The target is region 4 of sigma-70 from Ruminococcus, part of a protein that helps bacterial RNA polymerase recognize promoters. The site is mostly helical, with a short connecting loop and several lysines. The binder is an antibody Fv.

Target sequence: MDTGIPDTSRSASCDDKIISALINEFLDTLTQNKCDMFVKRYWYGESIEQIAKEMGFTNSKVKTTLHRTREGLRKFLEKKGVSP

Starting design: VH: QVQLQQSGDDLVKPGASVKLSCKASGYDFTDDFMDWIKQRPGQGLEWIGRIEPNTGNTYYNEIFKGKATLTVDISSSTAYIQLSSLSSEDSAVYFCARDDDGEPGFAYWGQGTSVTVSS VL: DIQMTQSPASLSASVGETVTITCRTSGDISGFVAWYQQKQGKSPQLLVYNADDLADGVPSRFSGSGSVTQYTLKISSLQPEDFGNYYCQHSKSRLVTFGGGTKVEIK

Predicted complex (target, then binder):
Amino acid sequence: MDTGIPDTSRSASCDDKIISALINEFLDTLTQNKCDMFVKRYWYGESIEQIAKEMGFTNSKVKTTLHRTREGLRKFLEKKGVSP
Amino acid sequence: QVQLQQSGDDLVKPGASVKLSCKASGYDFTDDFMDWIKQRPGQGLEWIGRIEPNTGNTYYNEIFKGKATLTVDISSSTAYIQLSSLSSEDSAVYFCARDDDGEPGFAYWGQGTSVTVSS
Amino acid sequence: DIQMTQSPASLSASVGETVTITCRTSGDISGFVAWYQQKQGKSPQLLVYNADDLADGVPSRFSGSGSVTQYTLKISSLQPEDFGNYYCQHSKSRLVTFGGGTKVEIK
């Protein structure tokens, strides 16, 4: 994906073009599976169960992966001077 | 505990091909990229490329396109690199390595496989 | 596409001294920098990731810093076991580049 964030995304978390660009930089470090999982959850609003079924993972695997990815993103944004 | 066990060293002739393996254990093989790194005697580290096991997606250092081919066998948790048309410049130690949990930075390395190309 | 220049290529220092190794990049790499130590005949070992996060089990005399295009590994109070080769590494857009390396010799 050329940006990692869907074109129609109007997430409640950020409309700032700088924040969106930073999130895309972070997503570009991930495997495609982790990137897709994160986008499904936070842009498309899919449940853990729905993601697990669609991608062929357990609920526990999806939950753990999303948690770790959120923590990675938080650390990255903090280093860039961005607070939630 | 994460381990990357690489195949034994090879002595090969110019023009041949060789296929090296890296067997992973102690984590879900499909979680992260598997990377390959070349190091010629007395030289620095040179990144060859990486593969995402679950999708088969590969990313190569441009200079290794046509030289290296990365594949995986998910059922055996094994990554492979095939080196083709071997020449003396391909004599090196080849490492497999992976990031920890998607954080950039190779936390786990195989022990390396030495390939010697001799006439 | 992004070039890494690591300096110095080599240095000699006494036990107890502080040494600094620098990596510069041709473009902003957003702190996705790792540092490795490699002793002769061994696999590299991760020291620092994300520019300034210490890897598990790495002594606190190692520290990383930097931003944008310049990143630094500092070794405070150099020990005999610290000699060897050091490499920086960045990743961007799923591609990886290593710096040219720095040989650290103990006087």

Numbering is sequential along each chain. Binder residues are marked VH or VL, and unmarked residues belong to the target. All structures and changes in binding described here are computer predictions, not laboratory measurements.

## Step 1: VH 28 and 55

What happens with VH D28L and VH T55K? The modelled interface holds steady. VH Asp28 forms a salt bridge with Lys61, which leucine only grazes, and both threonine and lysine at VH 55 merely brush Asn33. The bridge seems dispensable, perhaps because VH Asp31 also pairs with Lys61. Neither substitution is kept.

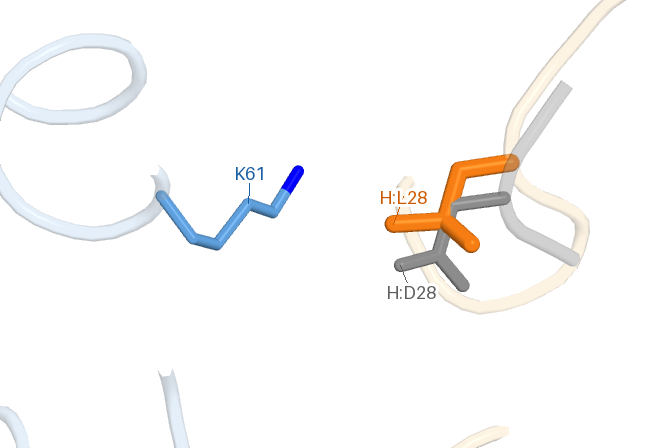
VH D28L beside Lys61, with the old side chain gray, the new one orange and the target blue. Only one of the repeated predictions is pictured each time, with dashes for its possible hydrogen bonds; only those that persist from model to model count as bonds in the text.

## Step 2: VH 33 and VL 94

How do VH F33D and VL R94L fare? The modelled interface deteriorates, so the starting design stays. VH Phe33 normally rests against Leu30 and Thr31, while VL Arg94 hydrogen-bonds to the Leu30 backbone. The variant cannot be placed reliably, but aspartate would lack the ring's nonpolar surface, and leucine's side chain cannot donate that bond.

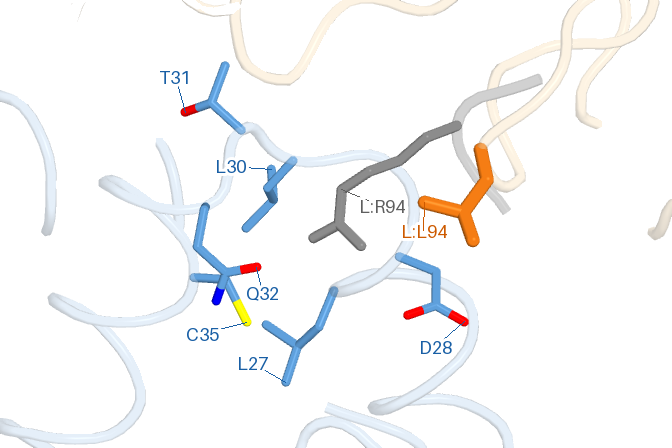
VL R94L near Asp28, Leu30 and Thr31, overlaid on the earlier pose.

## Step 3: VH 52 and VL 31

What follows from VH E52D with VL G31F? The modelled interface improves, and this becomes the working design. The shorter VH Asp52 still touches Thr31 and bonds to the Gln32 backbone, but gives up the bond to Asn33. VL Phe31 lies against Lys79 and Lys80, where glycine had no lasting contact. Nearby, VH Thr55 now meets Gln32. The ring plausibly suits the lysines' hydrocarbon stems, though either substitution could account for the gain.

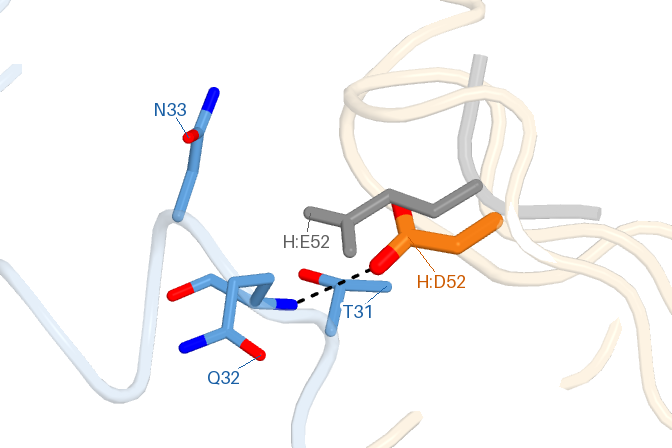
VH E52D beside Thr31, Gln32 and Asn33.

## Step 4: VH 33 and 52

What about two asparagines, VH F33N and VH D52N? The modelled interface deteriorates sharply, and both are dropped. The original residues both contact Thr31, with the ring also covering Leu30 and the aspartate bonding to the Gln32 backbone. No dependable pose emerges, perhaps because two holds on one loop change together.

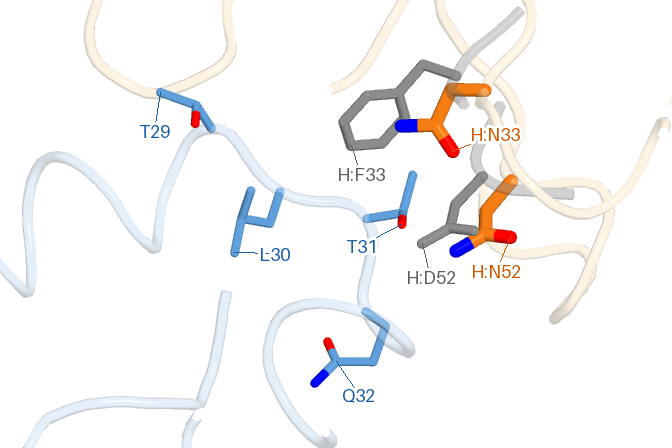
VH F33N and VH D52N near Leu30, Thr31 and Gln32, overlaid on the earlier pose.

## Step 5: VH 54 and VL 31

Where do VH N54Y and VL F31Y lead? They leave the modelled interface about level, and the working design stands. VH Tyr54 trades a hydrogen bond to Asn33 for contact with Phe57. VL Tyr31 stays against both lysines and adds a bond to the Lys79 backbone. New contacts need not bring a net gain.

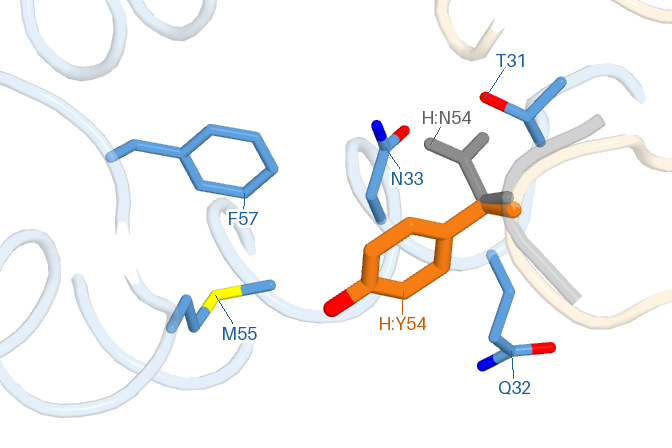
VH N54Y near Asn33 and Phe57.

## Step 6: VH 31 and 104

What do VH D31E and VH P104Y do? The modelled interface deteriorates badly, and neither is retained. Glutamate keeps the Lys61 salt bridge but loses the aspartate's contacts with Lys34. Tyrosine touches Thr29, as proline did. Elsewhere, VH Glu103 loses its bridge to Lys75 while VH Asp101 gains one to Arg68. These mixed changes do not fully explain so large a drop.

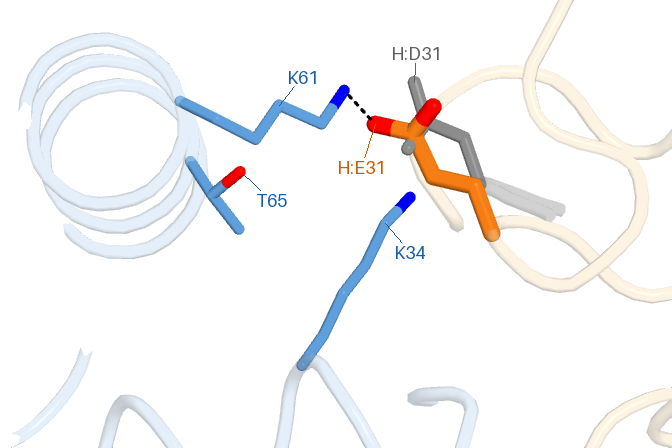
VH D31E near Lys34 and Lys61.

## Step 7: VH 52 and 103

How does VH D52N fare alongside VH E103Y? The modelled interface deteriorates steeply, with no trustworthy pose, and the pair is discarded. Tyrosine cannot reproduce the salt bridge from VH Glu103 to Lys75. Asparagine's amide may also be a poorer partner than aspartate for the Gln32 backbone. That would fit step 4, although D52N never appears alone.

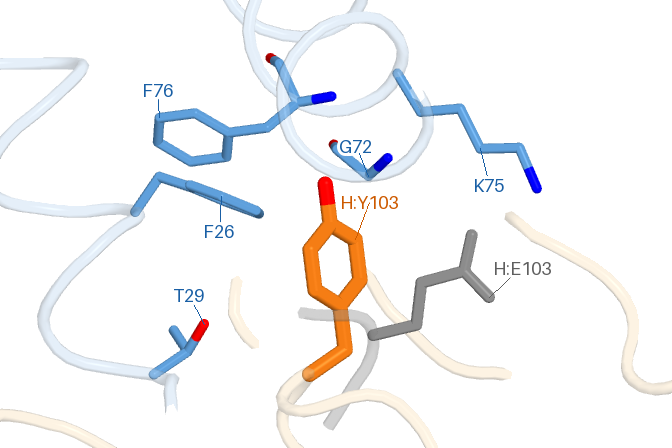
VH E103Y near Lys75 and Phe76, overlaid on the earlier pose.

## Step 8: VL 93 and 94

What comes of VL S93G and VL R94K? The modelled interface improves, and both join the working design. Lysine preserves the arginine's salt bridge and backbone bond to Asp28, but not its bond to Leu30. Glycine, like serine, makes little contact. VL Lys92 gains a bridge to Glu25, and VH Asp101 gains one to Arg68. Smaller residues may let the loop settle against the target's acidic patch.

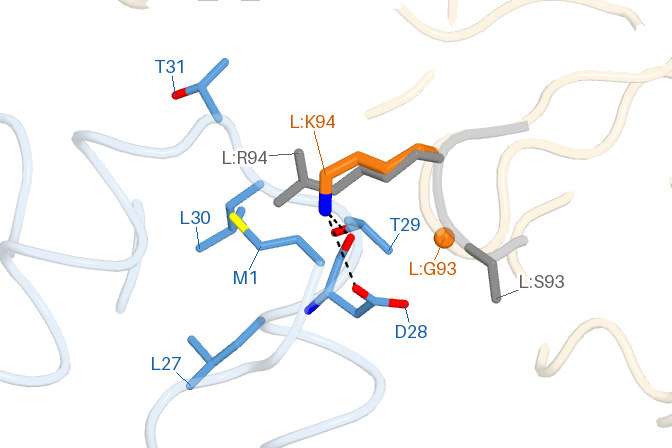
VL S93G and VL R94K near Asp28, Thr29 and Leu30.

## Step 9: VH 33 and VL 28

And VH F33N with VL D28E? The modelled interface deteriorates, so neither carries forward. Asparagine leaves Leu30 and only skims Thr31. The salt bridges from VH Asp32 to Lys34 and VH Asp101 to Arg68 also disappear. VL 28 goes from grazing Lys80 to no stable contact, making the missing ring the likelier cause.

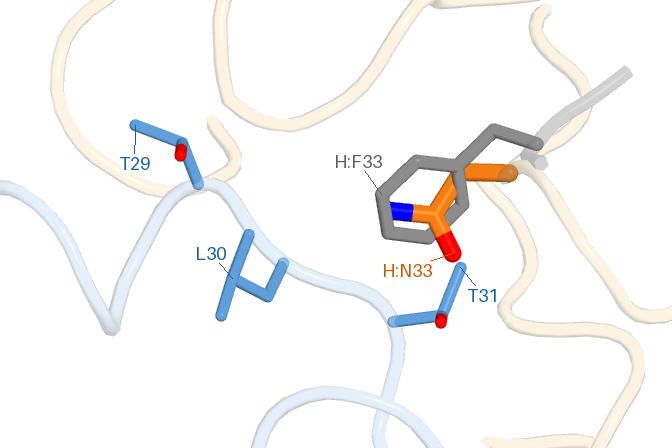
VH F33N beside Thr29, Leu30 and Thr31.

## Step 10: VL 32 and 49

What is the effect of VL F32W and VL Y49D? The modelled interface is essentially unchanged, as is the working design. Tryptophan keeps the phenylalanine's contacts with Thr29 and Phe76, reaches Phe26 and hydrogen-bonds to Glu25. VL 49, in the framework, loses a faint contact with Lys75. The step 8 bridges to Glu25 and Arg68 vanish, possibly offsetting the larger ring's gains.

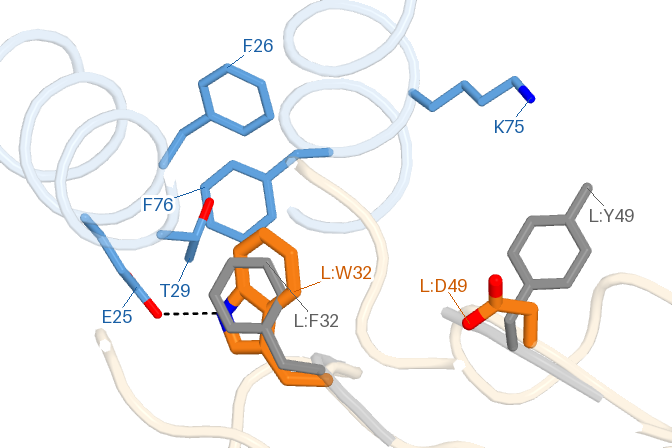
VL F32W and VL Y49D near Glu25, Phe26, Thr29, Lys75 and Phe76.

## Step 11: VH 28 and VL 32

How does the design take VH D28S and VL F32L? The modelled interface deteriorates severely, and both are set aside. The binder adopts another pose, with serine off Lys61 and leucine away from Thr29 and Phe76. Since step 1 tolerates losing VH Asp28, suspicion falls on the loss of the aromatic ring.

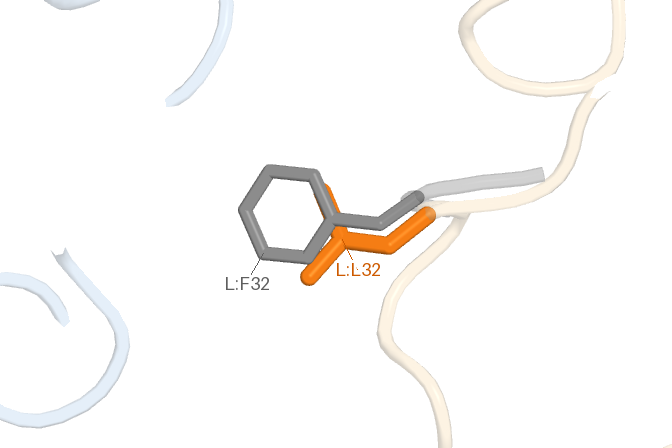
VL F32L with the old binder overlaid on the new pose, and no target residue near enough to draw.

## Step 12: VH 54 and VL 96

What results from VH N54G and VL V96S? The modelled interface improves, giving a new working design. Glycine gives up the asparagine's hydrogen bond and close contact with Asn33, while neither residue at VL 96 steadily touches the target. The contacts do not explain the gain, though glycine might ease strain in its loop.

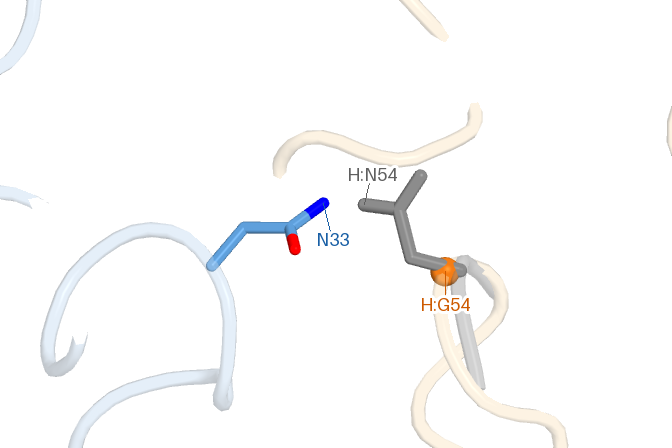
VH N54G beside Asn33.

## Step 13: VH 55 and VL 31

What happens on making VH T55N and VL F31H? The modelled interface neither improves nor deteriorates appreciably, and neither is adopted. Asparagine loosens the threonine's contact with Gln32. Histidine stays against Lys79 but leaves Lys80, and VL Asn50 loses its bond to Lys79. These contacts appear to allow some variation.

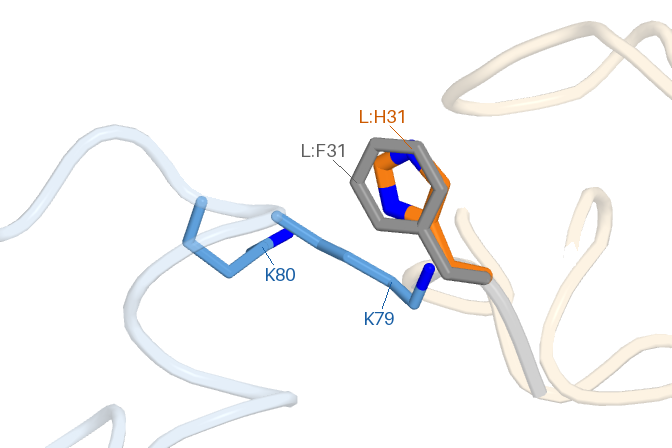
VL F31H beside Lys79 and Lys80.

## Step 14: VL 31 and 93

How do VL F31Y and VL G93P fare together? The modelled interface deteriorates, and the working design stays. Tyrosine contacts the same two lysines, while proline presses on Asp28 and Thr29, which glycine only brushed. VL Lys92 no longer rests against Glu25, and VL Asn50 loses its bond to Lys79. With tyrosine tolerated in step 5, proline's rigidity is the more plausible cause.

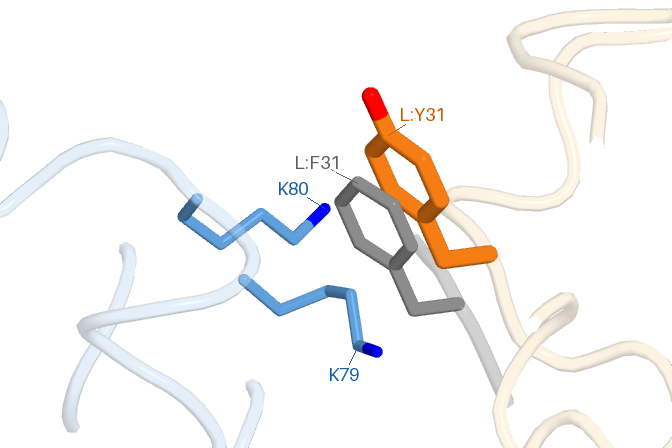
VL F31Y beside Lys79 and Lys80.

## Step 15: Position 52 in both chains

What about VH D52S with VL D52Y? The modelled interface deteriorates greatly, and both aspartates are restored. Serine loses the bond to the Gln32 backbone and scarcely reaches Thr31. Tyrosine replaces the Lys79 salt bridge with simple packing. Each chain thus loses a charged anchor, and either loss may matter.

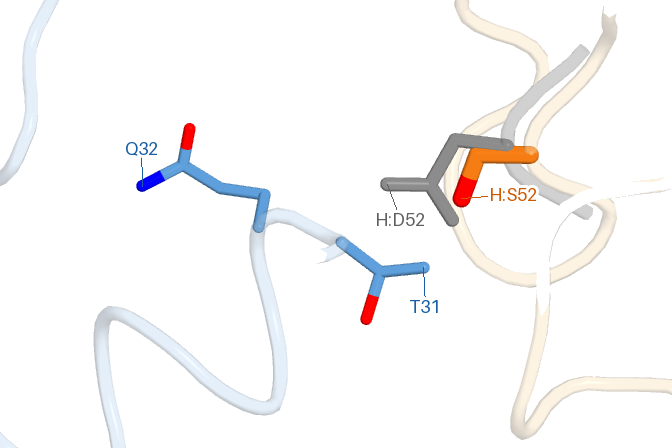
VH D52S beside Thr31 and Gln32.

## Step 16: VH 32 and 33

Where do VH D32S and VH F33V take the design? The modelled interface deteriorates, and the pair is dropped. Serine forfeits the Lys34 salt bridge, and valine leaves Leu30 and only grazes Thr31. Being nonpolar may not be enough at VH 33 without the ring's reach.

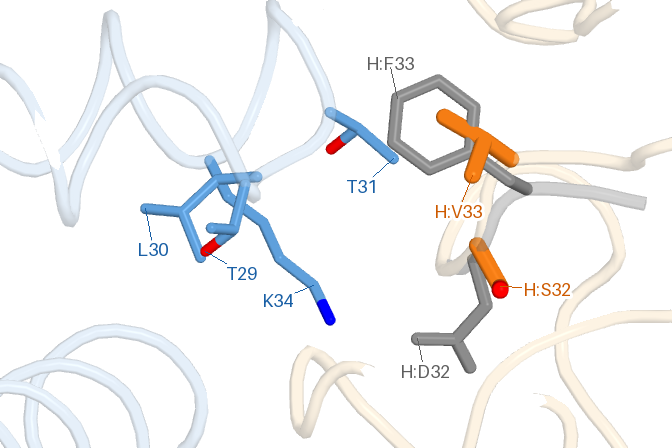
VH D32S and VH F33V near Leu30, Thr31 and Lys34.

## Step 17: VL 32 and 93

What do VL F32Q and VL G93N bring? The modelled interface deteriorates, and neither is kept. Glutamine only brushes Thr29 and Phe76, where the ring sat closely. VL Asn93 adds a backbone hydrogen bond with Asp28, but VL Lys92 loses its bridge to Glu25. As in step 11, removing the ring may be costly.

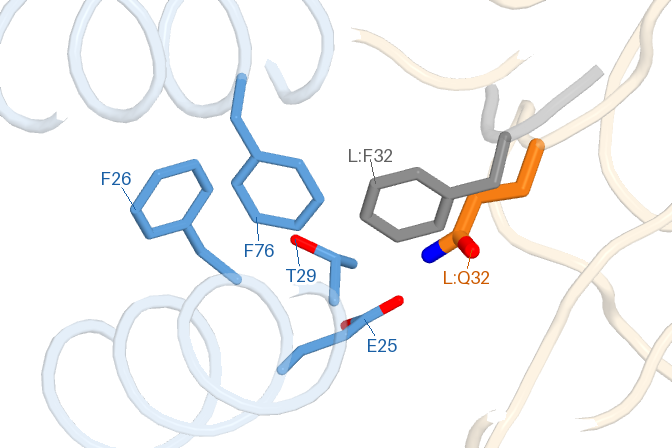
VL F32Q near Glu25, Thr29 and Phe76.

## What the target wants

The best design is the one from step 12, carrying VH E52D and N54G with VL G31F, S93G, R94K and V96S. Its modelled interface is confidently predicted and greatly improved over the start.

Final design: VH: QVQLQQSGDDLVKPGASVKLSCKASGYDFTDDFMDWIKQRPGQGLEWIGRIDPGTGNTYYNEIFKGKATLTVDISSSTAYIQLSSLSSEDSAVYFCARDDDGEPGFAYWGQGTSVTVSS VL: DIQMTQSPASLSASVGETVTITCRTSGDISFFVAWYQQKQGKSPQLLVYNADDLADGVPSRFSGSGSVTQYTLKISSLQPEDFGNYYCQHSKGKLSTFGGGTKVEIK

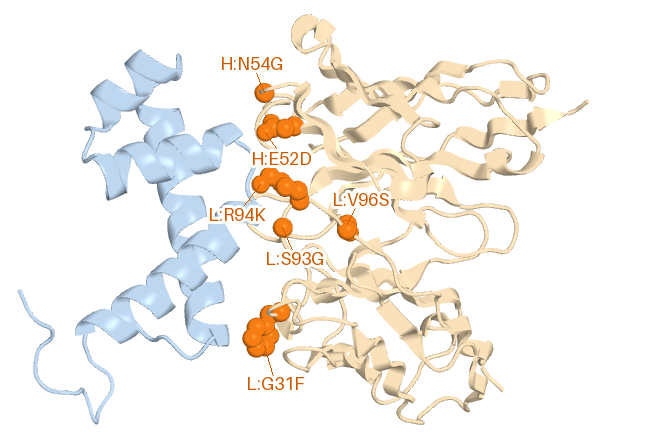
The whole final complex, with the target pale blue, the binder pale orange and side chains that differ from the start as orange spheres.

The predictions favor aromatic rings at VH 33 against Leu30 and Thr31, at VL 32 against Thr29 and Phe76, and at VL 31 along Lys79 and Lys80. Around them they favor complementary charges. Aspartates at VH 31, 32 and 101 meet Lys61, Lys34 and Arg68, those at VL 52 and 53 meet Lys79, and lysines at VL 92 and 94 meet Glu25 and Asp28. VH Asp52 holds the Gln32 backbone, and the best design has glycines at VH 54 and VL 93.

Because every substitution comes paired, individual effects remain inferences. Still, the predictions argue against nonaromatic residues at VH 33 or VL 32, neutral ones at VH 52, and proline or asparagine at VL 93. They also caution against enlarging VH 31 and VH 104 together.